Client: What is the target, and where does the binder sit?

Consultant: It is a glyoxalase/bleomycin resistance protein/dioxygenase from Acidobacteriota. The site centres on a largely hydrophobic strand and the loop that follows it.

Client: Here is the target: MSDALTFFEIPTVDIDRAGRFYEEVLQVKLTSIESGGEPMRLFPAPAPFIQGALVYREEQKPSMGGTLVYLRLLGDVDAAIARVKPAGGSVIMPKMTLSGVPGEFFCLRDTEGNLVGVHGA

And the starting minibinder: SNSYDIDKLRAFADDPYGDYSEADWREIARSLLGLLEYLREQGKPPEPSDEENIRNLATAIVEADDEELEDLMLMPDRPAAVVRAAVDRYDAAQ

Predicted starting complex, target first:
């Protein structure tokens, strides 16, 4: 079996603001690092989970378009939804299920303007 | 309530990018809830996953303030698919 994804990046304008948003909504802590002088905030990725980061890059701007990633939520989906607006984001797609897929998901617009999914299984 | 407008629901499912106002979206949400009640009273509710999605969408629209609803209106394709599931169940129940 092979994975199609090994790493993801979510662009930011204000990486500190974005970090606070995702820590609040997902109830996780991000790890601050620099790679090649560029700041990154790593999402928790204990094995076997795929790693990803919030990034700031001059030529990579937040958008509602493009690839939609669904971030893992280990907590209650309704609670995460309720945290979105107070944390500075917007709910764009309400809680949904897909037949044959465990759990629930929703979509948000983060503080930076990205469309991002959240999947709680 | 058994109050629903099947023609409006079908029109939205067919073309959700039409000129639908916030008032139209709220009417669609109320109509979805009325349709669910009708289908349940007929002993013909949608499949559980479809019913949950219909109820979640309608509730989200009803409870949204104007700004929140404007956000939900940005991406109508998924709402349209949810409404389509309701319409298809209604059509099968006739």
């Amino acid at each position: 079996m092979s994975d199609a994804l090994t790493f993801f990046e979510i662009p930011t304008v204000d990486i500190d603001r974005a970090g606070r948003f995702y820590e609040e909504v997902l109830q996780v802590k991000l790890t601050s690092i620099e790679s090649g002088g560029e700041p990154m905030r790593l999402f928790p990725a204990p094995a076997p989970f795929i790693q990803g980061a919030l990034v700031y890059r001059e030529e990579q701007k937040p958008s509602m378009g493009g690839t939609l990633v669904y971030l893992r939520l280990l907590g209650d989906v309704d609670a995460a939804i309720a945290r979105v607006k107070p944390a500075g984001g917007s709910v764009i797609m309400p809680k949904m299920t897909l037949s044959g897929v465990p759990g629930e998901f929703f979509c948000l617009r983060d503080t930076e303007g990205n469309l991002v999914g959240v999947h709680g299984a | 309530s058994n109050s629903y407008d099947i023609d409006k629901l079908r029109a939205f499912a067919d073309d959700p990018y039409g000129d639908y106002s916030e008032a139209d979206w709220r009417e669609i949400a109320r109509s979805l809830l009325g349709l669910l009640e009708y289908l349940r009273e007929q002993g013909k509710p949608p499949e559980p996953s479809d019913e949950e999605n219909i109820r979640n969408l309608a509730t989200a629209i009803v409870e949204a303030d104007d700004e929140e609803l404007e956000d939900l209106m940005l991406m109508p394709d998924r709402p349209a698919a949810v409404v389509r599931a309701a319409v298809d169940r209604y059509d099968a129940a006739q």

How do they meet?

Consultant: The binder's helix 3 lies along target Pro94 to Thr97, helix 4 reaches Lys85, Ser90 and Ile92, and helix 5 covers Met93 and Met96. All structures and binding outcomes here are computational estimates, with nothing measured. Each step is compared with the parent, the best design so far.

Client: The first substitution is M75L, at a loop methionine resting on target Ile92 and Leu115. Is this variant a poorer binder?

Consultant: No, it is predicted to bind better, and becomes the parent. Leu75 keeps both partners, although binder Leu72 leaves Ile92. Leucine is less flexible than methionine, so it may fill this hydrophobic spot at a lower entropic cost.

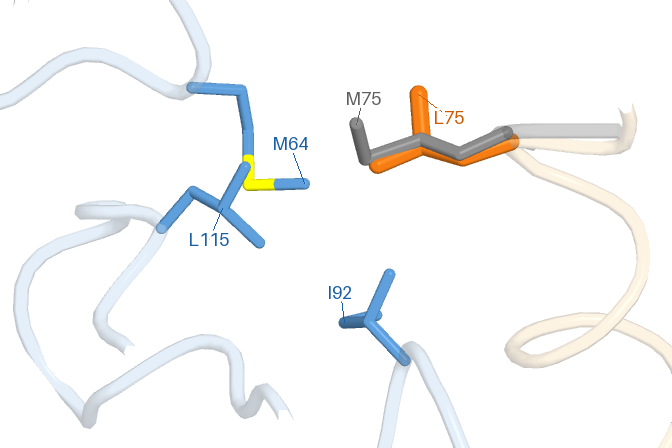
M75L beside target Met64, Ile92 and Leu115, with the old side chain gray, the new one orange and target residues blue. In every panel, a dashed line is a polar contact in that particular model; some don't hold up in repeat predictions, and the text doesn't count them.

Client: Glu52, in helix 3, sits near the like-charged target Glu104. Is E52R worth pursuing?

Consultant: No, its predicted binding is worse. Arg52 only grazes target Thr97 and Glu104. Reversing the charge looks attractive, but no salt bridge forms, perhaps because the geometry is unsuitable.

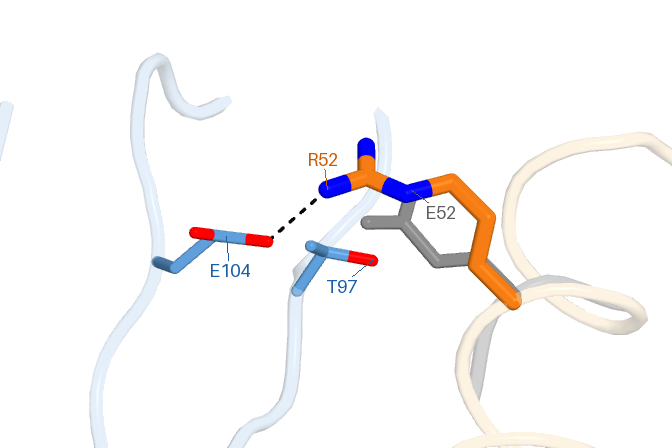
E52R with target Thr97 and Glu104.

Client: Neither loop residue Gly18 nor Glu37 in helix 2 has a lasting target contact. In which direction does G18A+E37A push binding?

Consultant: Upward, in the prediction, so both join Leu75 in the parent. Neither alanine engages the target, so contacts don't explain the gain. The binder's own fold might be steadier, but neither substitution can be credited alone.

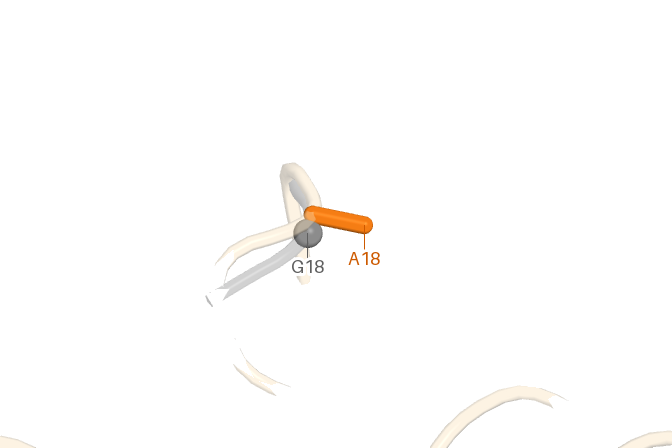
G18A, with no target residue near enough to draw.

Client: Asn53, in helix 3, lies against target Met96 and hydrogen-bonds to Thr97, including its backbone. Does N53Q hold on more tightly?

Consultant: Seemingly not; its predicted grip loosens sharply, and the complex cannot be modelled with confidence. Glutamine offers the same amide one carbon farther out, which probably overshoots the hydrogen-bonding position.

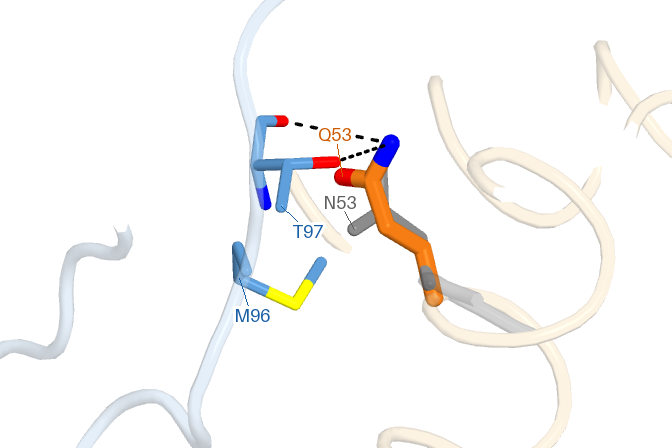
N53Q with target Met96 and Thr97.

Client: Loop residue Leu74 brushes target Ile92 and Arg109, while Arg78 in helix 5 rests on Met93. True or false: L74D+R78F would favor binding.

Consultant: False; it is expected to disfavor binding. Asp74 forms a salt bridge with Arg109 and Phe78 stays on Met93, but binder Leu75 loses target Leu115. That loss may outweigh the new charge pair, though the two substitutions can't be separated.

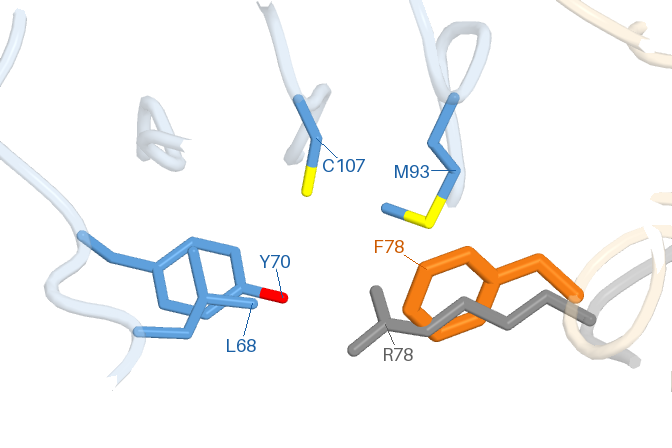
R78F with target Leu68, Tyr70, Met93 and Cys107.

Client: Leu75 nestles against target Ile92 and Leu115. Would L75Q leave the binder binding any differently?

Consultant: Yes, more weakly, as modelled. Gln75 keeps Ile92 but trades Leu115 for target Met64, and binder Glu68 stops packing against target Lys85. A polar amide probably suits this greasy patch poorly.

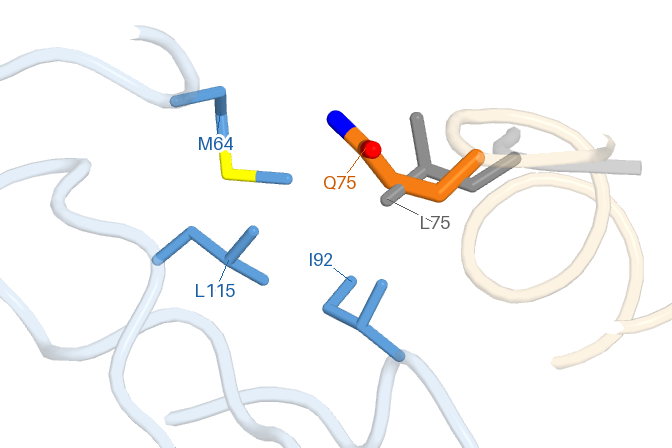
L75Q with target Met64, Ile92 and Leu115.

Client: Leu57, in helix 3, lightly touches target Pro94 and Met96. Is L57F a poorer binder?

Consultant: Yes, a poorer one by prediction. Phe57 merely skims Pro94 and no longer reaches Met96. The rigid ring apparently adds bulk without finding a surface to fit.

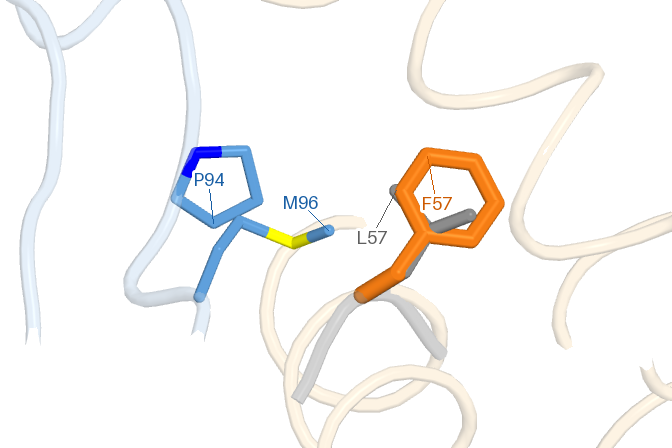
L57F with target Pro94 and Met96.

Client: Back to Leu75, on target Ile92 and Leu115. Is L75Y worth pursuing?

Consultant: No, it is computed to bind far worse. Tyr75 contacts target Met64, Ile92 and Met93 but, like glutamine, misses Leu115. This spot seems to prefer an aliphatic side chain that reaches Leu115.

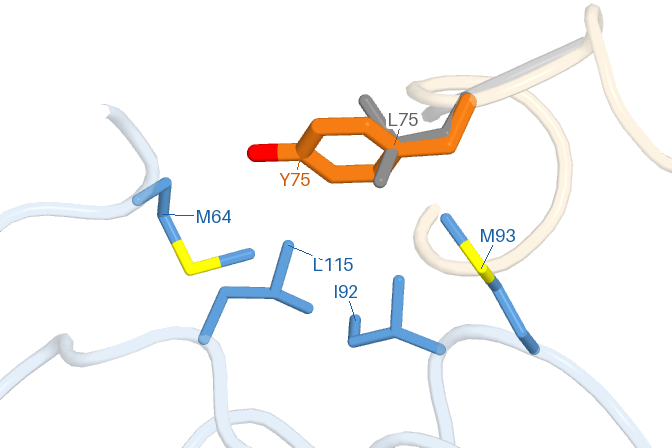
L75Y with target Met64, Ile92, Met93 and Leu115.

Client: Leu72, in helix 4, now leans on target Val91, and Arg78 on Met93. Which way does L72Y+R78K push binding?

Consultant: Downward, the prediction says. Tyr72 covers Val91 and Pro94, and Lys78 keeps Met93, but binder Glu68 loses its packing on target Lys85. The larger ring might displace helix 4, although either substitution could be responsible.

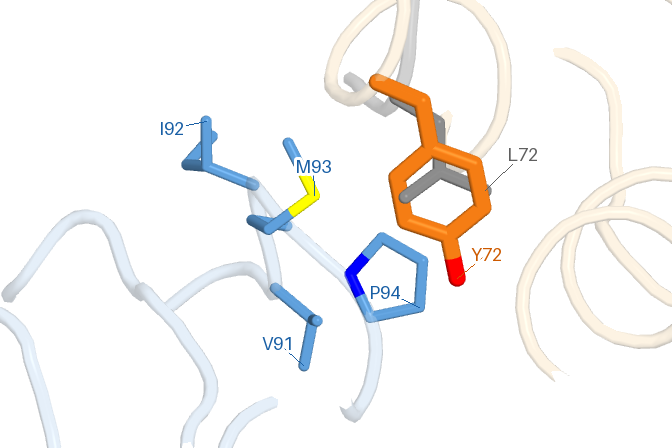
L72Y with target Val91, Ile92, Met93 and Pro94.

Client: With Leu72 on target Val91 and Leu74 at the fringe of Ile92 and Arg109, does L72A+L74A hold on more tightly?

Consultant: Seemingly not; the modelled grip is much looser. Ala72 hardly reaches Ile92, and Ala74 has no stable contact. Binder Asn56 and Glu68 also lose packing on target Lys95 and Lys85, respectively. Trimming both leucines probably removes hydrophobic support for the wider interface.

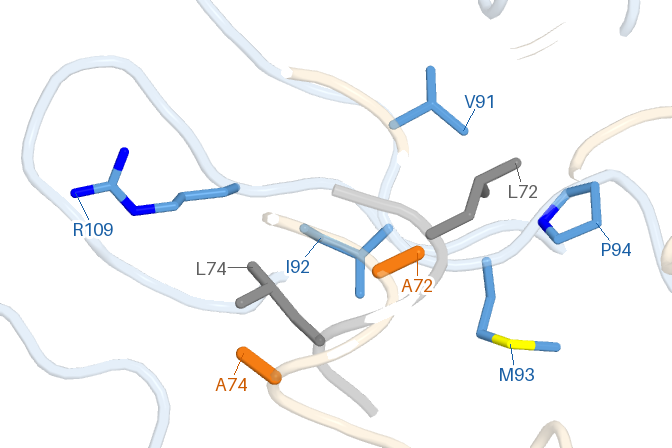
L72A+L74A with target Val91, Ile92, Met93, Pro94 and Arg109.

Client: Arg78 lies against target Met93. True or false: R78I would favor binding.

Consultant: False; predicted binding is about the same, so the parent stays. Ile78 contacts target Met93, Met96 and Phe105, and binder Glu52 gains a salt bridge with Lys95. However, binder Ser49 loses its hydrogen bond to Thr97 and its packing on Ser99. Gains and losses may cancel.

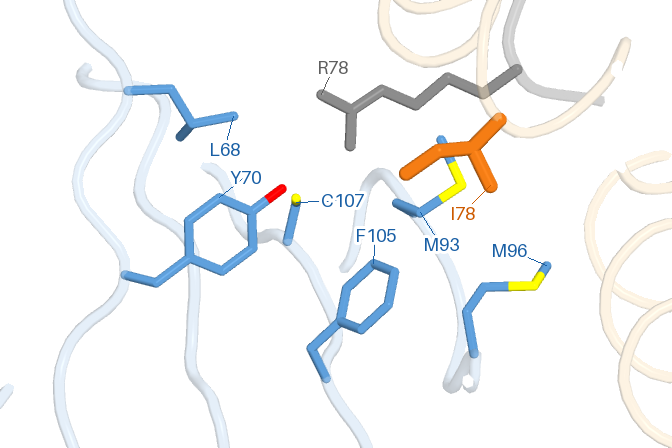
R78I with target Leu68, Tyr70, Met93, Met96, Phe105 and Cys107.

Client: Would L72I, at the leucine resting on target Val91, change binding?

Consultant: Yes, it is expected to weaken it. Ile72 makes only glancing contact with target Val91, Ile92 and Pro94. The size is unchanged, so shape is the likely issue: isoleucine branches nearer the backbone.

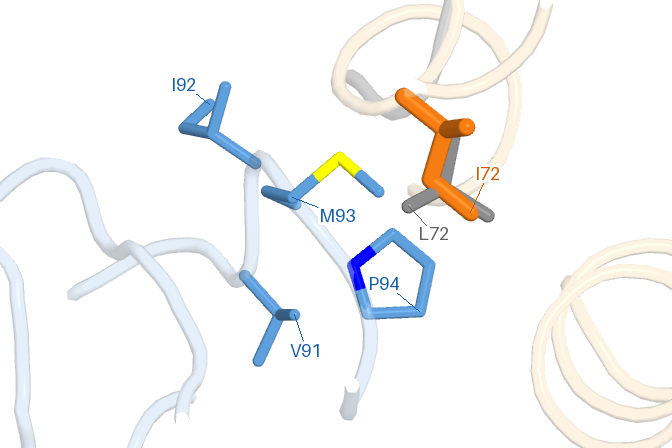
L72I with target Val91, Ile92, Met93 and Pro94.

Client: Leu74 only skirts target Ile92 and Arg109. Is L74W a poorer binder?

Consultant: Yes, it is predicted to be poorer. Trp74 settles against target Met64 and Ile92, and binder Leu72 gains Pro94. These added contacts don't explain the decline.

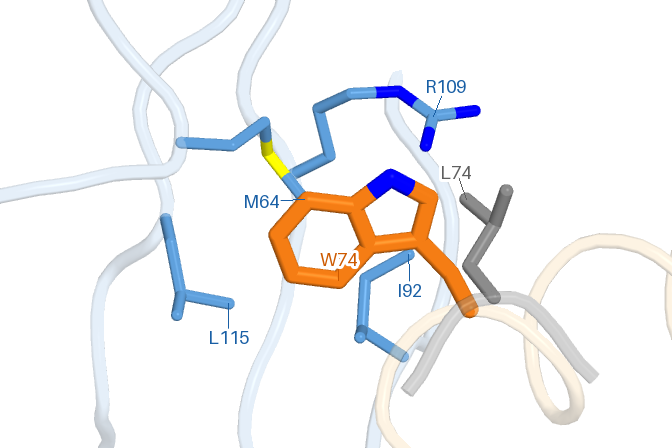
L74W with target Met64, Ile92, Arg109 and Leu115.

Client: Leu57 brushes target Pro94 and Met96, and Arg78 sits on Met93. Is L57I+R78Y worth pursuing?

Consultant: No, computed binding is much worse. Ile57 rests on Pro94 and Tyr78 on Met93 and Met96, so the contacts offer no clear cause. Both variants with a ring at binder position 78 fare worse, but each carries a second substitution.

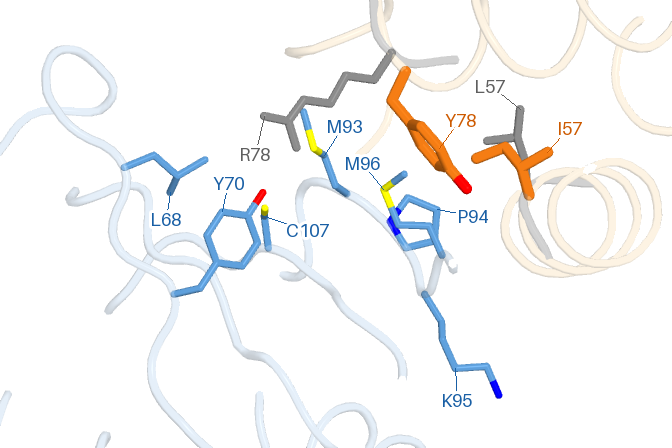
L57I+R78Y with target Leu68, Tyr70, Met93, Pro94, Lys95, Met96 and Cys107.

Client: Pro79, in helix 5, has no persistent target contact in the parent. In which direction does P79K push binding?

Consultant: Upward, as predicted, and this becomes the parent. Lys79 lies along target Met93 and hydrogen-bonds to the backbone of Ile92. Binder Leu57 gains packing on Pro94, while Val82 leaves Met96. Lysine's hydrocarbon stem and amino tip seem well matched to a methionine beside an available carbonyl.

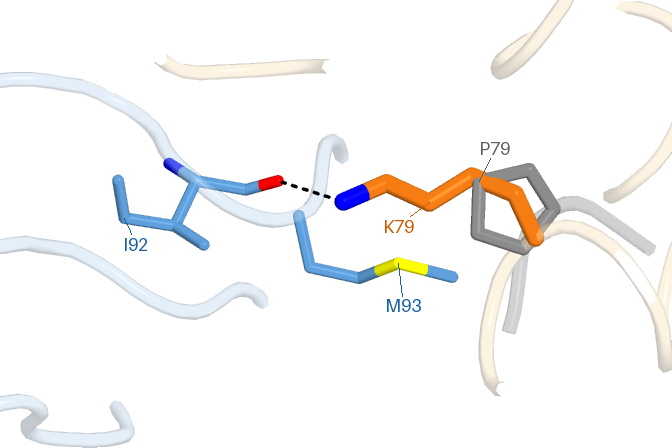
P79K with target Ile92 and Met93.

Client: Given Lys79's hold on target Met93 and the Ile92 backbone, does K79R grip more tightly?

Consultant: Seemingly not; its predicted grip is far weaker. Arg79 loses the hydrogen bond and scarcely meets Met93, although binder Val82 regains Met96. The charge is unchanged, so the broad guanidinium probably fails to fit where the small amino group does.

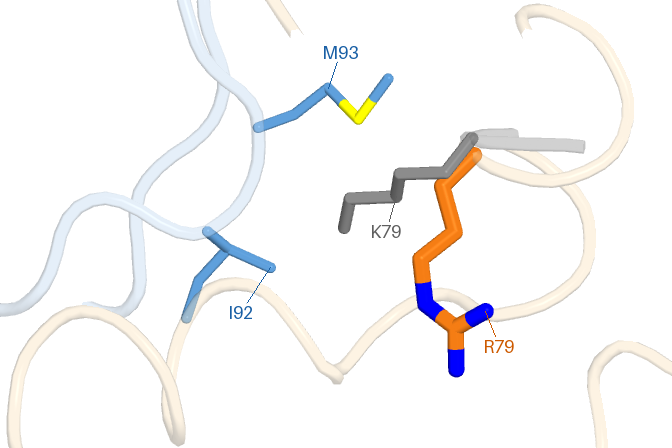
K79R with target Ile92 and Met93.

Client: Which design comes out best overall?

Consultant: The one carrying G18A+E37A+M75L+P79K. It is predicted to bind far better than the start, with a confidently modelled interface.

Its sequence is: SNSYDIDKLRAFADDPYADYSEADWREIARSLLGLLAYLREQGKPPEPSDEENIRNLATAIVEADDEELEDLMLLPDRKAAVVRAAVDRYDAAQ

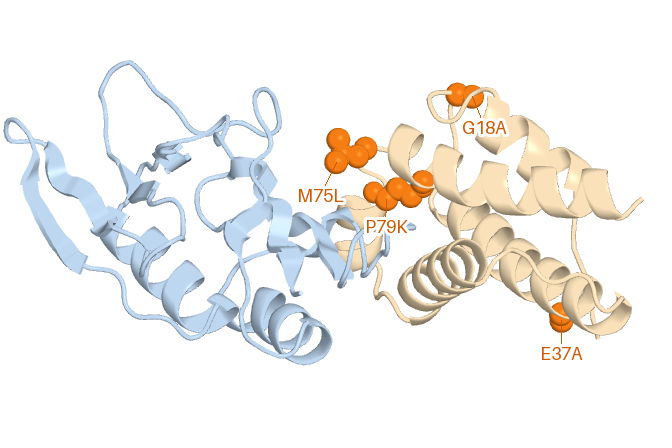
The final complex, with the target pale blue, the binder pale orange and side chains that differ from the start as orange spheres.

Client: So what does this target want from a binder?

Consultant: The predictions favor well-fitted aliphatic side chains along its hydrophobic strand and loop: binder Leu75 on target Ile92 and Leu115, Leu74 on Ile92, Leu72 on Val91, and Leu57 and Ala60 on Pro94. Binder position 78 covers Met93 and accepts either arginine or isoleucine.

They also favor polar groups with just the right reach, notably binder Asn53 to target Thr97 and Lys79 to the Ile92 backbone. The best model retains hydrogen bonds from binder Ser49, Asn56 and Asp71 to target Thr97, Lys95 and Ser90, respectively, and salt bridges from binder Asp65 and Glu68 to Lys85, though no step alters these positions.

On the binder, they argue against rings at 57, 74 and 75, glutamine at 75, arginine at 52, and shrinking 72 and 74 together. Even conservative substitutions such as N53Q, L72I and K79R lower predicted binding, so exact shape appears to matter more here than extra bulk or matching charge.